Interviewer: The target is a two-component system response regulator from a Thermoplasmatota archaeon: MKKIIAVDDELDLLFTIKKVIEYSNDDYKVTTIDSGKKLFQQLKKETPDLILLDIMMPVENGWEIHKKIKSTPEWSRIPIIFISSVVDDTSKRTAREMGDDYLEKPFTFDDLNTKIKNVLNKIK

The starting binder is a nanobody, numbered sequentially along its chain: EVQLVESGGGLVQAGGSLRLSCAASGSISSISSAGWYRQAPGKQRVVVASILDYGATFYSNSVKGRFTISRDNAKNTVYLQMNSLKPEDTAVYYCWLFTSSDEDYWGQGTQVTVSS

Backbone model:
């Protein structure tokens, strides 16, 4: 069982992402979370194999969440894929410079699943 | 209890078109997002299309350019226009709705069969 957390303030997108990922592989389980506060509560209970993280969220943006995760030794090795509707080249470059992956909205379901599969195969 | 009813399936020749519809059997809150998945015998379920609150649409590569998801908010109805159908599109097609009240609904499915 591979455990994936998807974090985005758009609940309708989270619901779609969960279906797409779980339908692609019965061994994948997606937990959907709509805030940084709930994410950190979940991380204290259980460490996931992967986090899908929206950059543009209210209260605490994805960059600040990412920094907190990477500065916490227990969580610092959790791979992160950033997901955003923000299309400018600076945001894309910043995600890559932080050593994680980036997926721009709107994305195809195949691109989403390919990125997830590549990351999860790498951390076997 | 509210149920979703898919319609518009059937038998069609390759290259043909079908339009699927999905509507609730009762009163629901407004649609926030909706989508379609399909399952062929012995295959995994595959999400083929979704549409979000502000109209953003997402597709699988296998249907992109051939299928179009749309919705009629006044009727709380979601459609899937399927063009240039191929035998590999043969499956049971299921819809889902996610509402503004965070409720999710899904239907019993409609068979689509594409003959060569």
């Amino acid at each position: 069982m591979k455990k994936i957390i998807a974090v985005d303030d758009e609940l309708d997108l989270l619901f779609t992402i969960k279906k797409v990922i779980e339908y692609s592989n019965d061994d994948y389980k997606v937990t959907t979370i709509d805030s940084g506060k709930k994410l950190f509560q979940q991380l204290k209970k259980e460490t996931p194999d992967l986090i899908l993280l929206d950059i543009m969220m209210p209260v605490e943006n994805g960059w600040e969440i990412h920094k907190k995760i990477k500065s916490t030794p227990e969580w610092s090795r959790i791979p992160i894929i950033f997901i955003s509707s923000v299309v400018d080249d600076t945001s894309k470059r910043t995600a890559r410079e932080m050593g994680d992956d980036y997926l721009e909205k709107p994305f195809t379901f195949d691109d989403l699943n390919t990125k997830i599969k590549n990351v999860l195969n790498k951390i076997k | 209890e509210v149920q979703l009813v898919e319609s518009g399936g059937g038998l069609v020749q390759a290259g043909g078109s079908l339009r699927l519809s999905c509507a609730a059997s009762g009163s629901i809150s407004s649609i926030s997002s909706a989508g379609w998945y399909r399952q062929a015998p012995g295959k995994q379920r595959v999400v083929v299309a979704s549409i979000l609150d502000y109209g953003a649409t997402f597709y699988s590569n296998s249907v992109k350019g051939r299928f179009t998801i749309s919705r009629d908010n006044a009727k709380n109805t979601v459609y899937l226009q399927m063009n240039s159908l191929k035998p590999e599109d043969t499956a049971v097609y299921y819809c889902w709705l996610f509402t503004s009240s965070d409720e999710d609904y899904w239907g019993q499915g409609t068979q689509v069969t594409v003959s060569s």

Every structure and outcome here is predicted, and none rests on measured binding.

Is binding enhanced by the variant with Ser50Trp and Asp102Lys?

Designer: No, it is predicted to diminish. Ser50 in CDR2 lightly brushes the target's Thr16 and Phe109, and Asp102 in CDR3 grazes its Leu11. The variant cannot be placed reliably on the target. Tryptophan may be too bulky for the space, but its effect cannot be separated from the charge reversal.

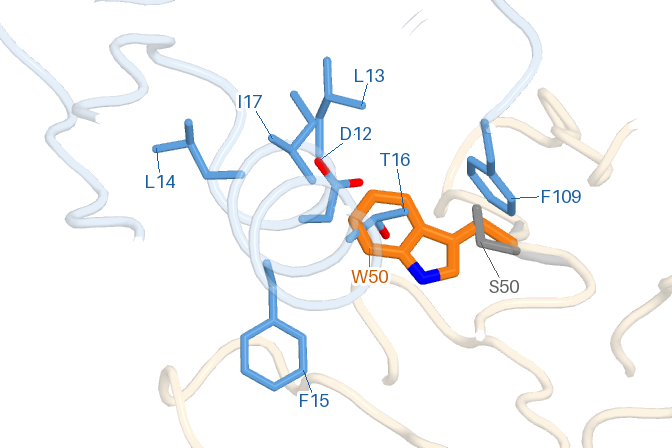
Ser50Trp laid onto the earlier design's pose, with the old side chain gray, the new one orange and target residues, including Thr16 and Phe109, blue. Throughout, dashed lines are the polar contacts of just the one model drawn; a bond that most other predictions lack is treated as absent in the text.

Interviewer: Is the Tyr59Gly variant going to bind worse?

Designer: Yes, worse, by prediction. Tyr59 in CDR2 makes a backbone-to-backbone hydrogen bond with the target's Phe109, and with glycine no dependable binding arrangement emerges. Glycine has the atoms for that bond, but its flexibility may loosen the strand that presents them.

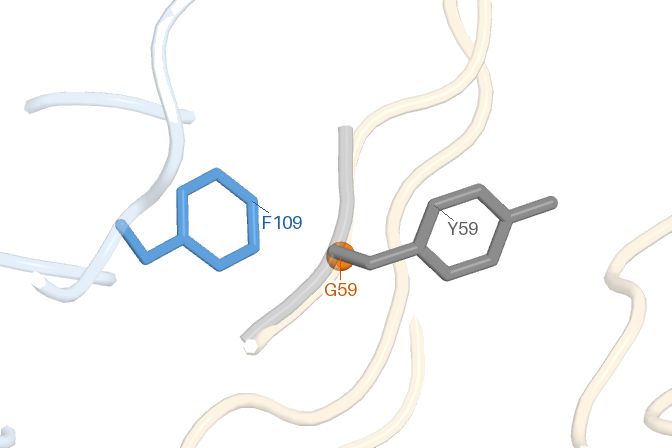
Tyr59Gly beside the target's Phe109.

Interviewer: Is binding lost with Phe58Tyr?

Designer: No, a gain is predicted, and this becomes the running best. Either ring at this CDR2 position rests against the target's Leu13, Pro106, Phe107 and Phe109. Tyrosine keeps the aromatic fit to that hydrophobic patch and adds a hydroxyl, though the unchanged contacts do not explain the gain.

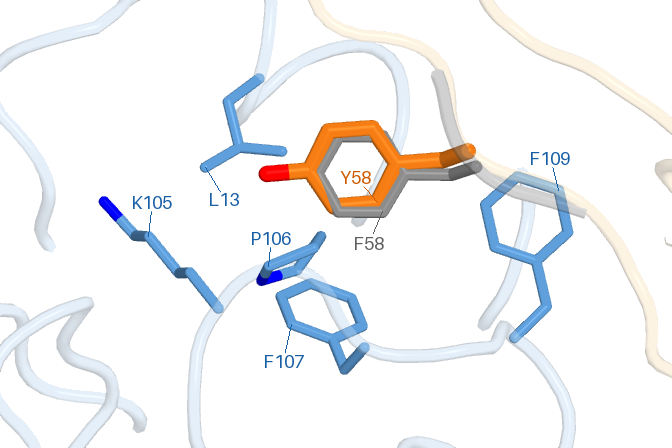
Phe58Tyr with the target's Leu13, Pro106, Phe107 and Phe109.

Interviewer: Compare the variant carrying Tyr59His and Phe98Tyr with the running best: which binds more tightly?

Designer: The running best, by a wide predicted margin. His59 loses the backbone bond and only skims the target's Thr108 and Phe109. In CDR3, Tyr98 keeps phenylalanine's contacts with the target's Asp12 and Phe15 but loses Leu11. Either loss could matter.

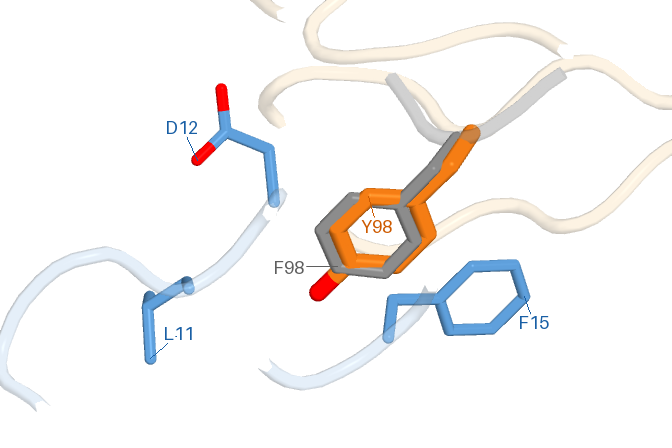
Phe98Tyr with the target's Leu11, Asp12 and Phe15.

Interviewer: If the running best acquires Ser33Val, which way does binding move?

Designer: Sharply downward, the prediction says. Ser33 in CDR1 sits against the target's Asp12, and with valine the complex becomes uncertain. In this setting, a branched, nonpolar side chain may be hard to accommodate beside the aspartate.

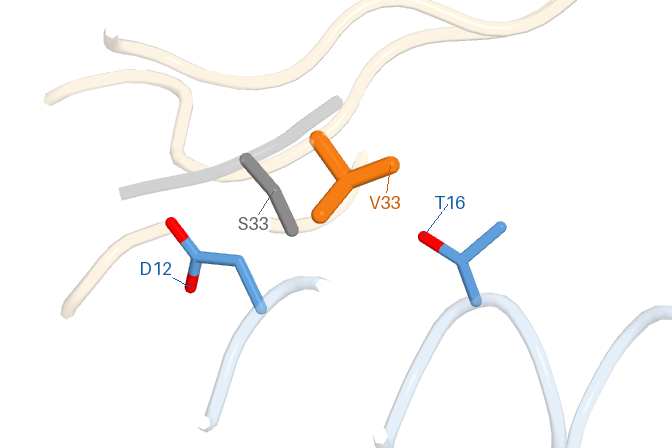
Ser33Val near the target's Asp12 and Thr16.

Interviewer: Does Trp96Asp undermine what the running best already does well?

Designer: Yes, it severely undermines predicted binding. Trp96 in CDR3 lies against the target's Phe15 and Lys19, and the variant has no trustworthy placement. Aspartate could in principle pair with lysine, but probably cannot replace the broad packing surface of an indole ring.

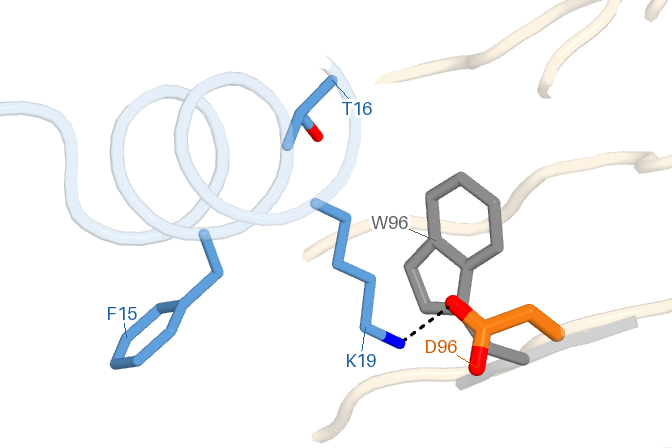
Trp96Asp with the target's Phe15, Thr16 and Lys19.

Interviewer: Is binding enhanced by the Phe98Arg variant?

Designer: No, it is computed to be essentially unaltered, so Phe98 stays. Arginine keeps contact with the target's Phe15 but gives up Leu11 and Asp12. The binder's Ser32 and Ser33 gain hydrogen bonds to Asp12, while its Asp53 loses a backbone bond to that residue and brings a like charge close. These changes may cancel.

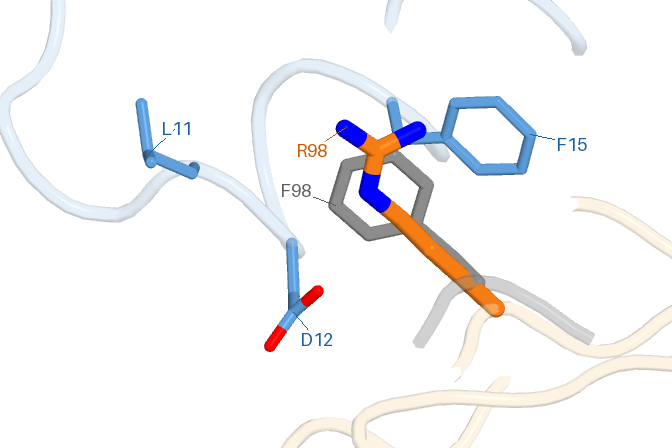
Phe98Arg with the target's Leu11, Asp12 and Phe15.

Interviewer: Is the variant with Leu52Lys, Tyr59Trp and Asp104Tyr going to bind worse?

Designer: Yes, far worse in the prediction, with no reliable docking. In the running best, Leu52 in CDR2 meets the target's Asp12 and Leu13, Tyr59 bonds to its Phe109, and Asp104 in CDR3 touches its Phe15. Lysine may suit Leu13 poorly, but any of the three mutations could be responsible.

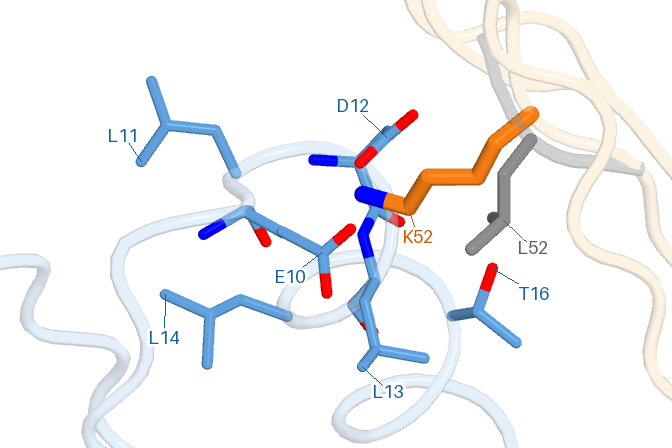
Leu52Lys laid onto the earlier design's pose, near the target's Asp12, Leu13 and Thr16.

Interviewer: Is binding lost with Leu52Tyr, Tyr59Gln and Asp104Glu?

Designer: Yes, predicted binding declines steeply. The same three positions change, and again the complex is too uncertain to read new contacts from. Tyrosine might crowd leucine's space, or glutamine might support the backbone bond less well; neither is isolated.

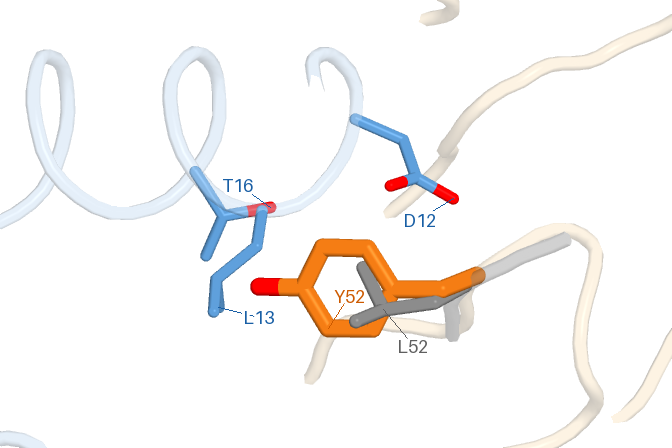
Leu52Tyr laid onto the earlier design's pose, with the target's Asp12, Leu13 and Thr16.

Interviewer: Which binds more tightly, the Tyr58Ile variant or the running best?

Designer: The running best is expected to. Tyr58 spans the target's Leu13, Pro106, Phe107 and Phe109, whereas isoleucine keeps only Phe109. Being hydrophobic is apparently not enough: this patch seems to need the reach and flat face of a ring.

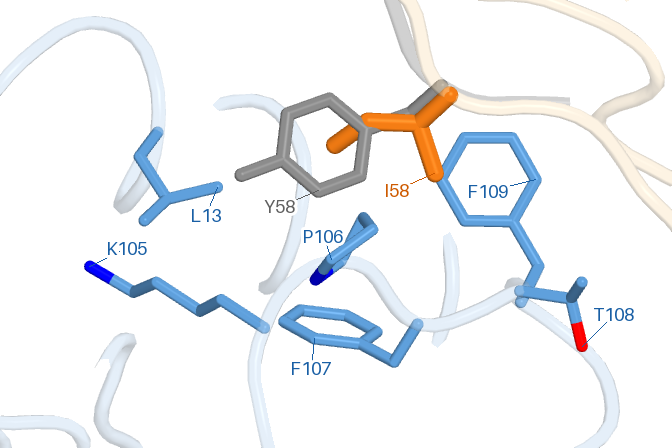
Tyr58Ile with the target's Leu13, Pro106, Phe107 and Phe109.

Interviewer: Suppose the running best acquires Tyr59Ile and Asp102Asn. Where does binding go?

Designer: Far downward, according to the prediction. Tyr59's backbone bond to the target's Phe109 and Asp102's faint touch on its Leu11 give way to an unsettled complex. The glycine result makes position 59 the likelier cause, although removing the charge at 102 may contribute.

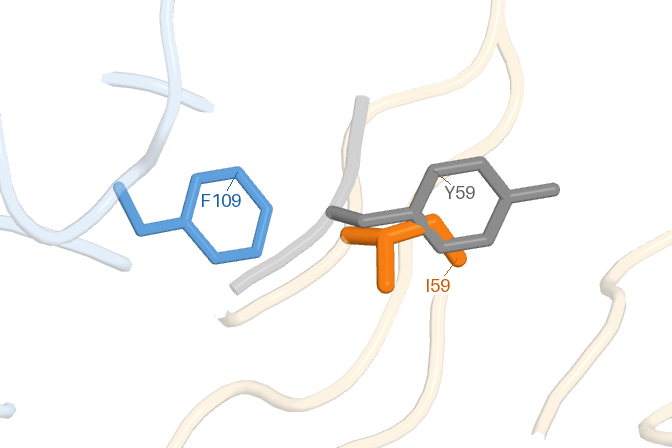
Tyr59Ile beside the target's Phe109.

Interviewer: Does Asp104Glu alone undermine the running best?

Designer: No, it keeps pace in predicted binding, and is not carried forward. Glutamate retains the contact with the target's Phe15 and, being one carbon longer, reaches its Lys19 to form a salt bridge. The cost of pulling both charges from water may offset their attraction.

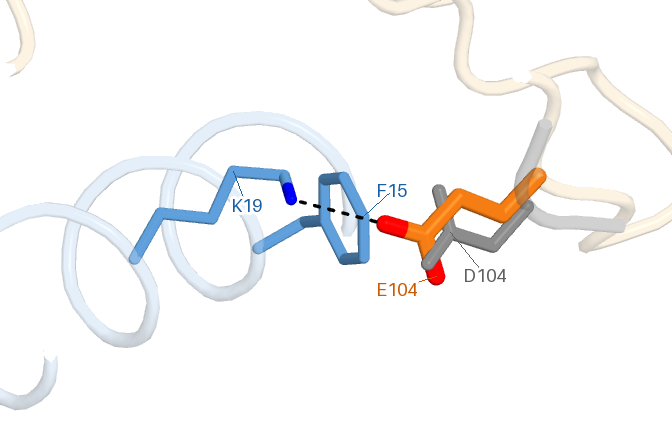
Asp104Glu with the target's Phe15 and Lys19.

Interviewer: Is binding enhanced by Phe98Tyr on its own?

Designer: No, modelled binding is essentially unaltered, and Phe98 remains. Tyrosine again holds the target's Asp12 and Phe15 while losing Leu11, so that contact looks dispensable. This points to Tyr59His, alone or through the pairing, as the source of the earlier large drop.

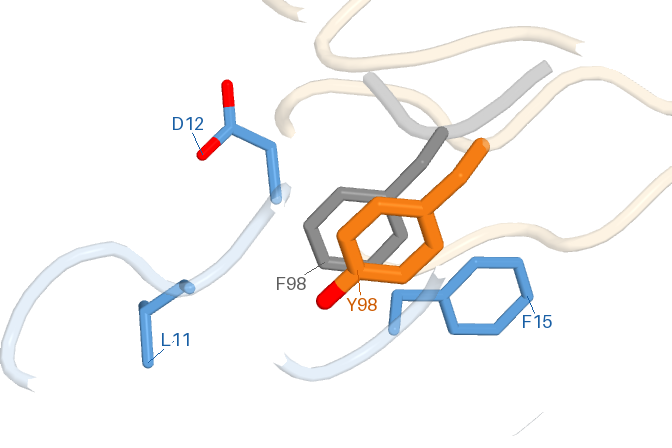
Phe98Tyr near the target's Leu11, Asp12 and Phe15.

Interviewer: Is the variant with Ser33Val, Asp53Ser and Asp104Glu going to bind worse?

Designer: No, it is predicted to bind better, and all three mutations join the running best. Ser53 in CDR2 keeps the backbone bond to the target's Asp12 and adds another hydrogen bond to it. The binder's Ser32 also bonds to Asp12, while Phe98 loses touch with it. Val33 meets the target's Phe15 as well as Asp12, and Glu104 bridges to its Lys19.

Alone, Ser33Val is very damaging and Asp104Glu neutral, so context matters. Replacing a negative charge near Asp12 with a hydrogen-bond donor plausibly lets valine fit, but no variant isolates Asp53Ser.

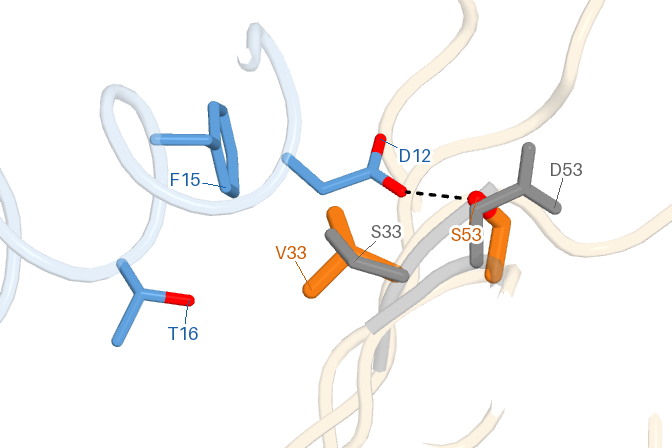
Ser33Val and Asp53Ser with the target's Asp12, Phe15 and Thr16.

Interviewer: Is binding lost with Phe98Arg and Ser100Val?

Designer: No, predicted binding rises, and both CDR3 mutations are carried forward. Arg98 leans on the target's Phe15 as phenylalanine does, position 100 makes no lasting contact before or after, and the binder's Glu104 loses its salt bridge. These contacts do not explain the gain. Phe98Arg alone is neutral in an earlier background, which is not enough to credit valine here.

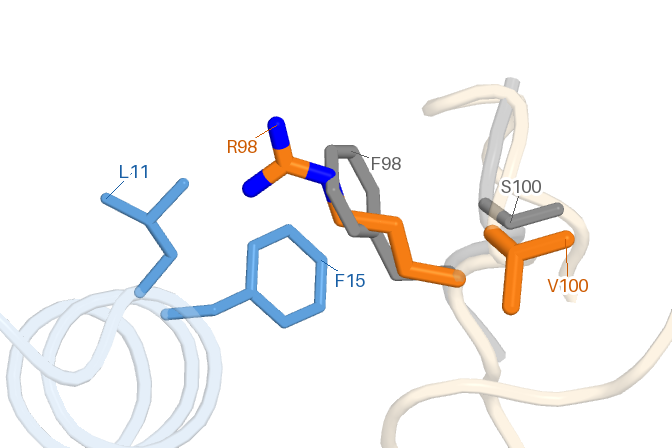
Phe98Arg and Ser100Val with the target's Leu11 and Phe15.

Interviewer: Compare the variant carrying Ser32Gln, Leu52Ile and Ser53Leu with the running best: which binds more tightly?

Designer: The running best, by a large computed margin. In CDR1, Gln32 touches the target's Asp12 without serine's hydrogen bond, and Leu53 keeps only the backbone bond to it. Ile52 stays against Asp12 but loses the target's Leu13. Depriving a carboxylate of hydroxyl partners is probably costly, though the lost packing may share the blame.

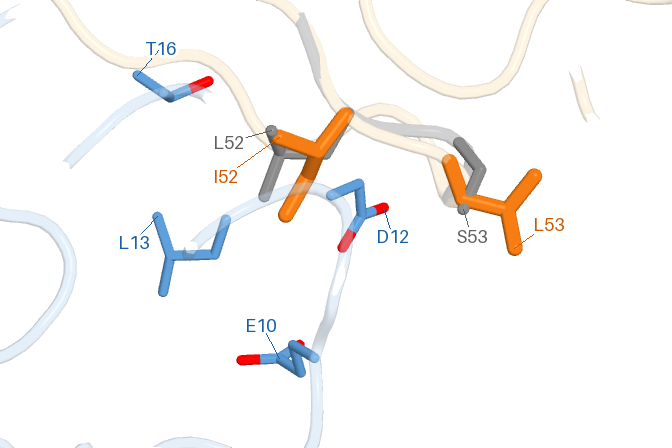
Leu52Ile and Ser53Leu with the target's Asp12, Leu13 and Thr16.

Interviewer: If the running best acquires Ser53Thr, Tyr58Phe and Tyr59Phe, which way does binding move?

Designer: Steeply downward, in the prediction. Thr53 preserves the bonds to the target's Asp12, and Phe59 the backbone bond to its Phe109. Phe58 loses only the target's Pro106. Reversing the favorable Phe58Tyr mutation probably contributes, but such a small contact change hardly explains so large a drop.

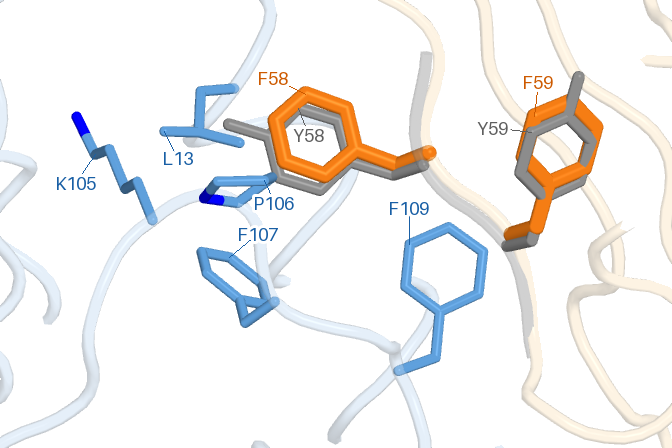
Tyr58Phe and Tyr59Phe with the target's Leu13, Pro106, Phe107 and Phe109.

Interviewer: Do Tyr59Trp and Arg98Trp undermine what the running best does well?

Designer: Yes, they greatly undermine predicted binding. Trp59 keeps the backbone bond to the target's Phe109, and Trp98 stays against its Phe15. Elsewhere, the binder's Val33 loses the target's Phe15, and framework Val47 loses its Lys19 and Tyr23. New contacts do not compensate: a hydrogen bond from binder Tyr54 to target Glu10, the restored Glu104 salt bridge, and binder Trp106 against target Tyr23. The larger rings may shift how the whole nanobody sits.

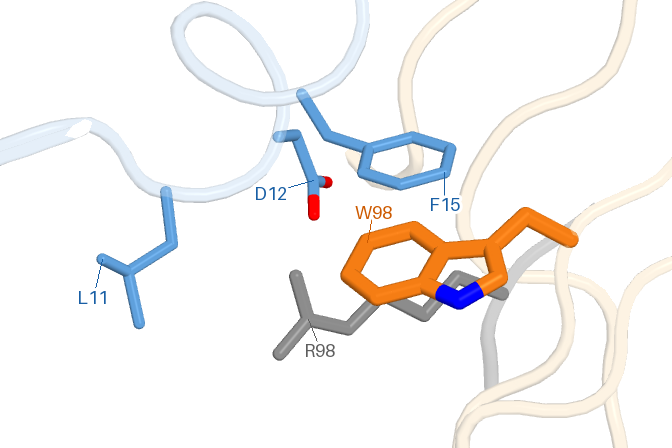
Arg98Trp with the target's Leu11, Asp12 and Phe15.

Interviewer: Which design is best overall?

Designer: The one carrying Ser33Val, Asp53Ser, Phe58Tyr, Phe98Arg, Ser100Val and Asp104Glu. It is predicted to bind far better than the start, with a confidently modelled interface. Its sequence is: EVQLVESGGGLVQAGGSLRLSCAASGSISSISVAGWYRQAPGKQRVVVASILSYGATYYSNSVKGRFTISRDNAKNTVYLQMNSLKPEDTAVYYCWLRTVSDEEYWGQGTQVTVSS

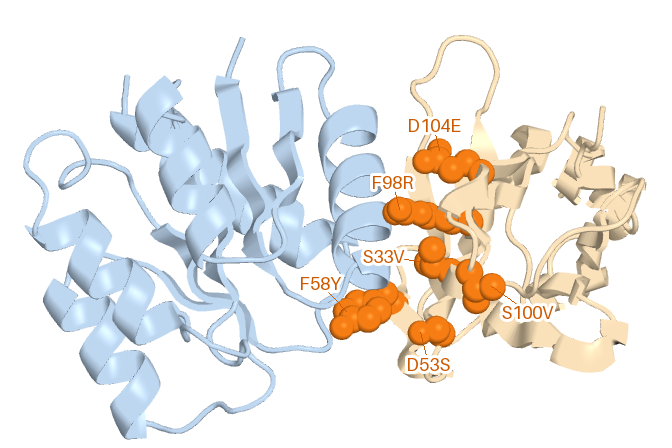
The final complex, with the target pale blue, the binder pale orange and side chains that differ from the start as orange spheres.

Interviewer: What does this target want from a binder?

Designer: Around the target's Asp12, the predictions favor small, neutral hydrogen-bond donors, the binder's Ser32 and Ser53, with Leu52 covering the target's Leu13. Val33 is favored only in the company of Ser53 and Glu104.

The target's patch of Leu13, Pro106, Phe107 and Phe109 prefers an aromatic ring at binder position 58, with tyrosine ahead of phenylalanine and isoleucine. Keep the neighboring Tyr59: its bond runs through the backbone, yet every variant replacing it fares worse, though most carry other mutations too.

Against the target's Phe15, Thr16 and Lys19, the predictions favor the broad ring of Trp96. Binder position 98 accepts phenylalanine, tyrosine or arginine, and 104 accepts either acid, with no evident reward for a salt bridge. The final binder also retains Ser50 bonded to the target's Thr16, framework Tyr37, Arg45 and Val47 around its Tyr23, and Asn61 bonded to its Thr108 and Asp110.

The predictions argue against removing the binder's rings at 58, 59 or 96, against stripping hydrogen-bond partners from the target's Asp12, and, more tentatively, against adding bulk at binder positions 50 or 52.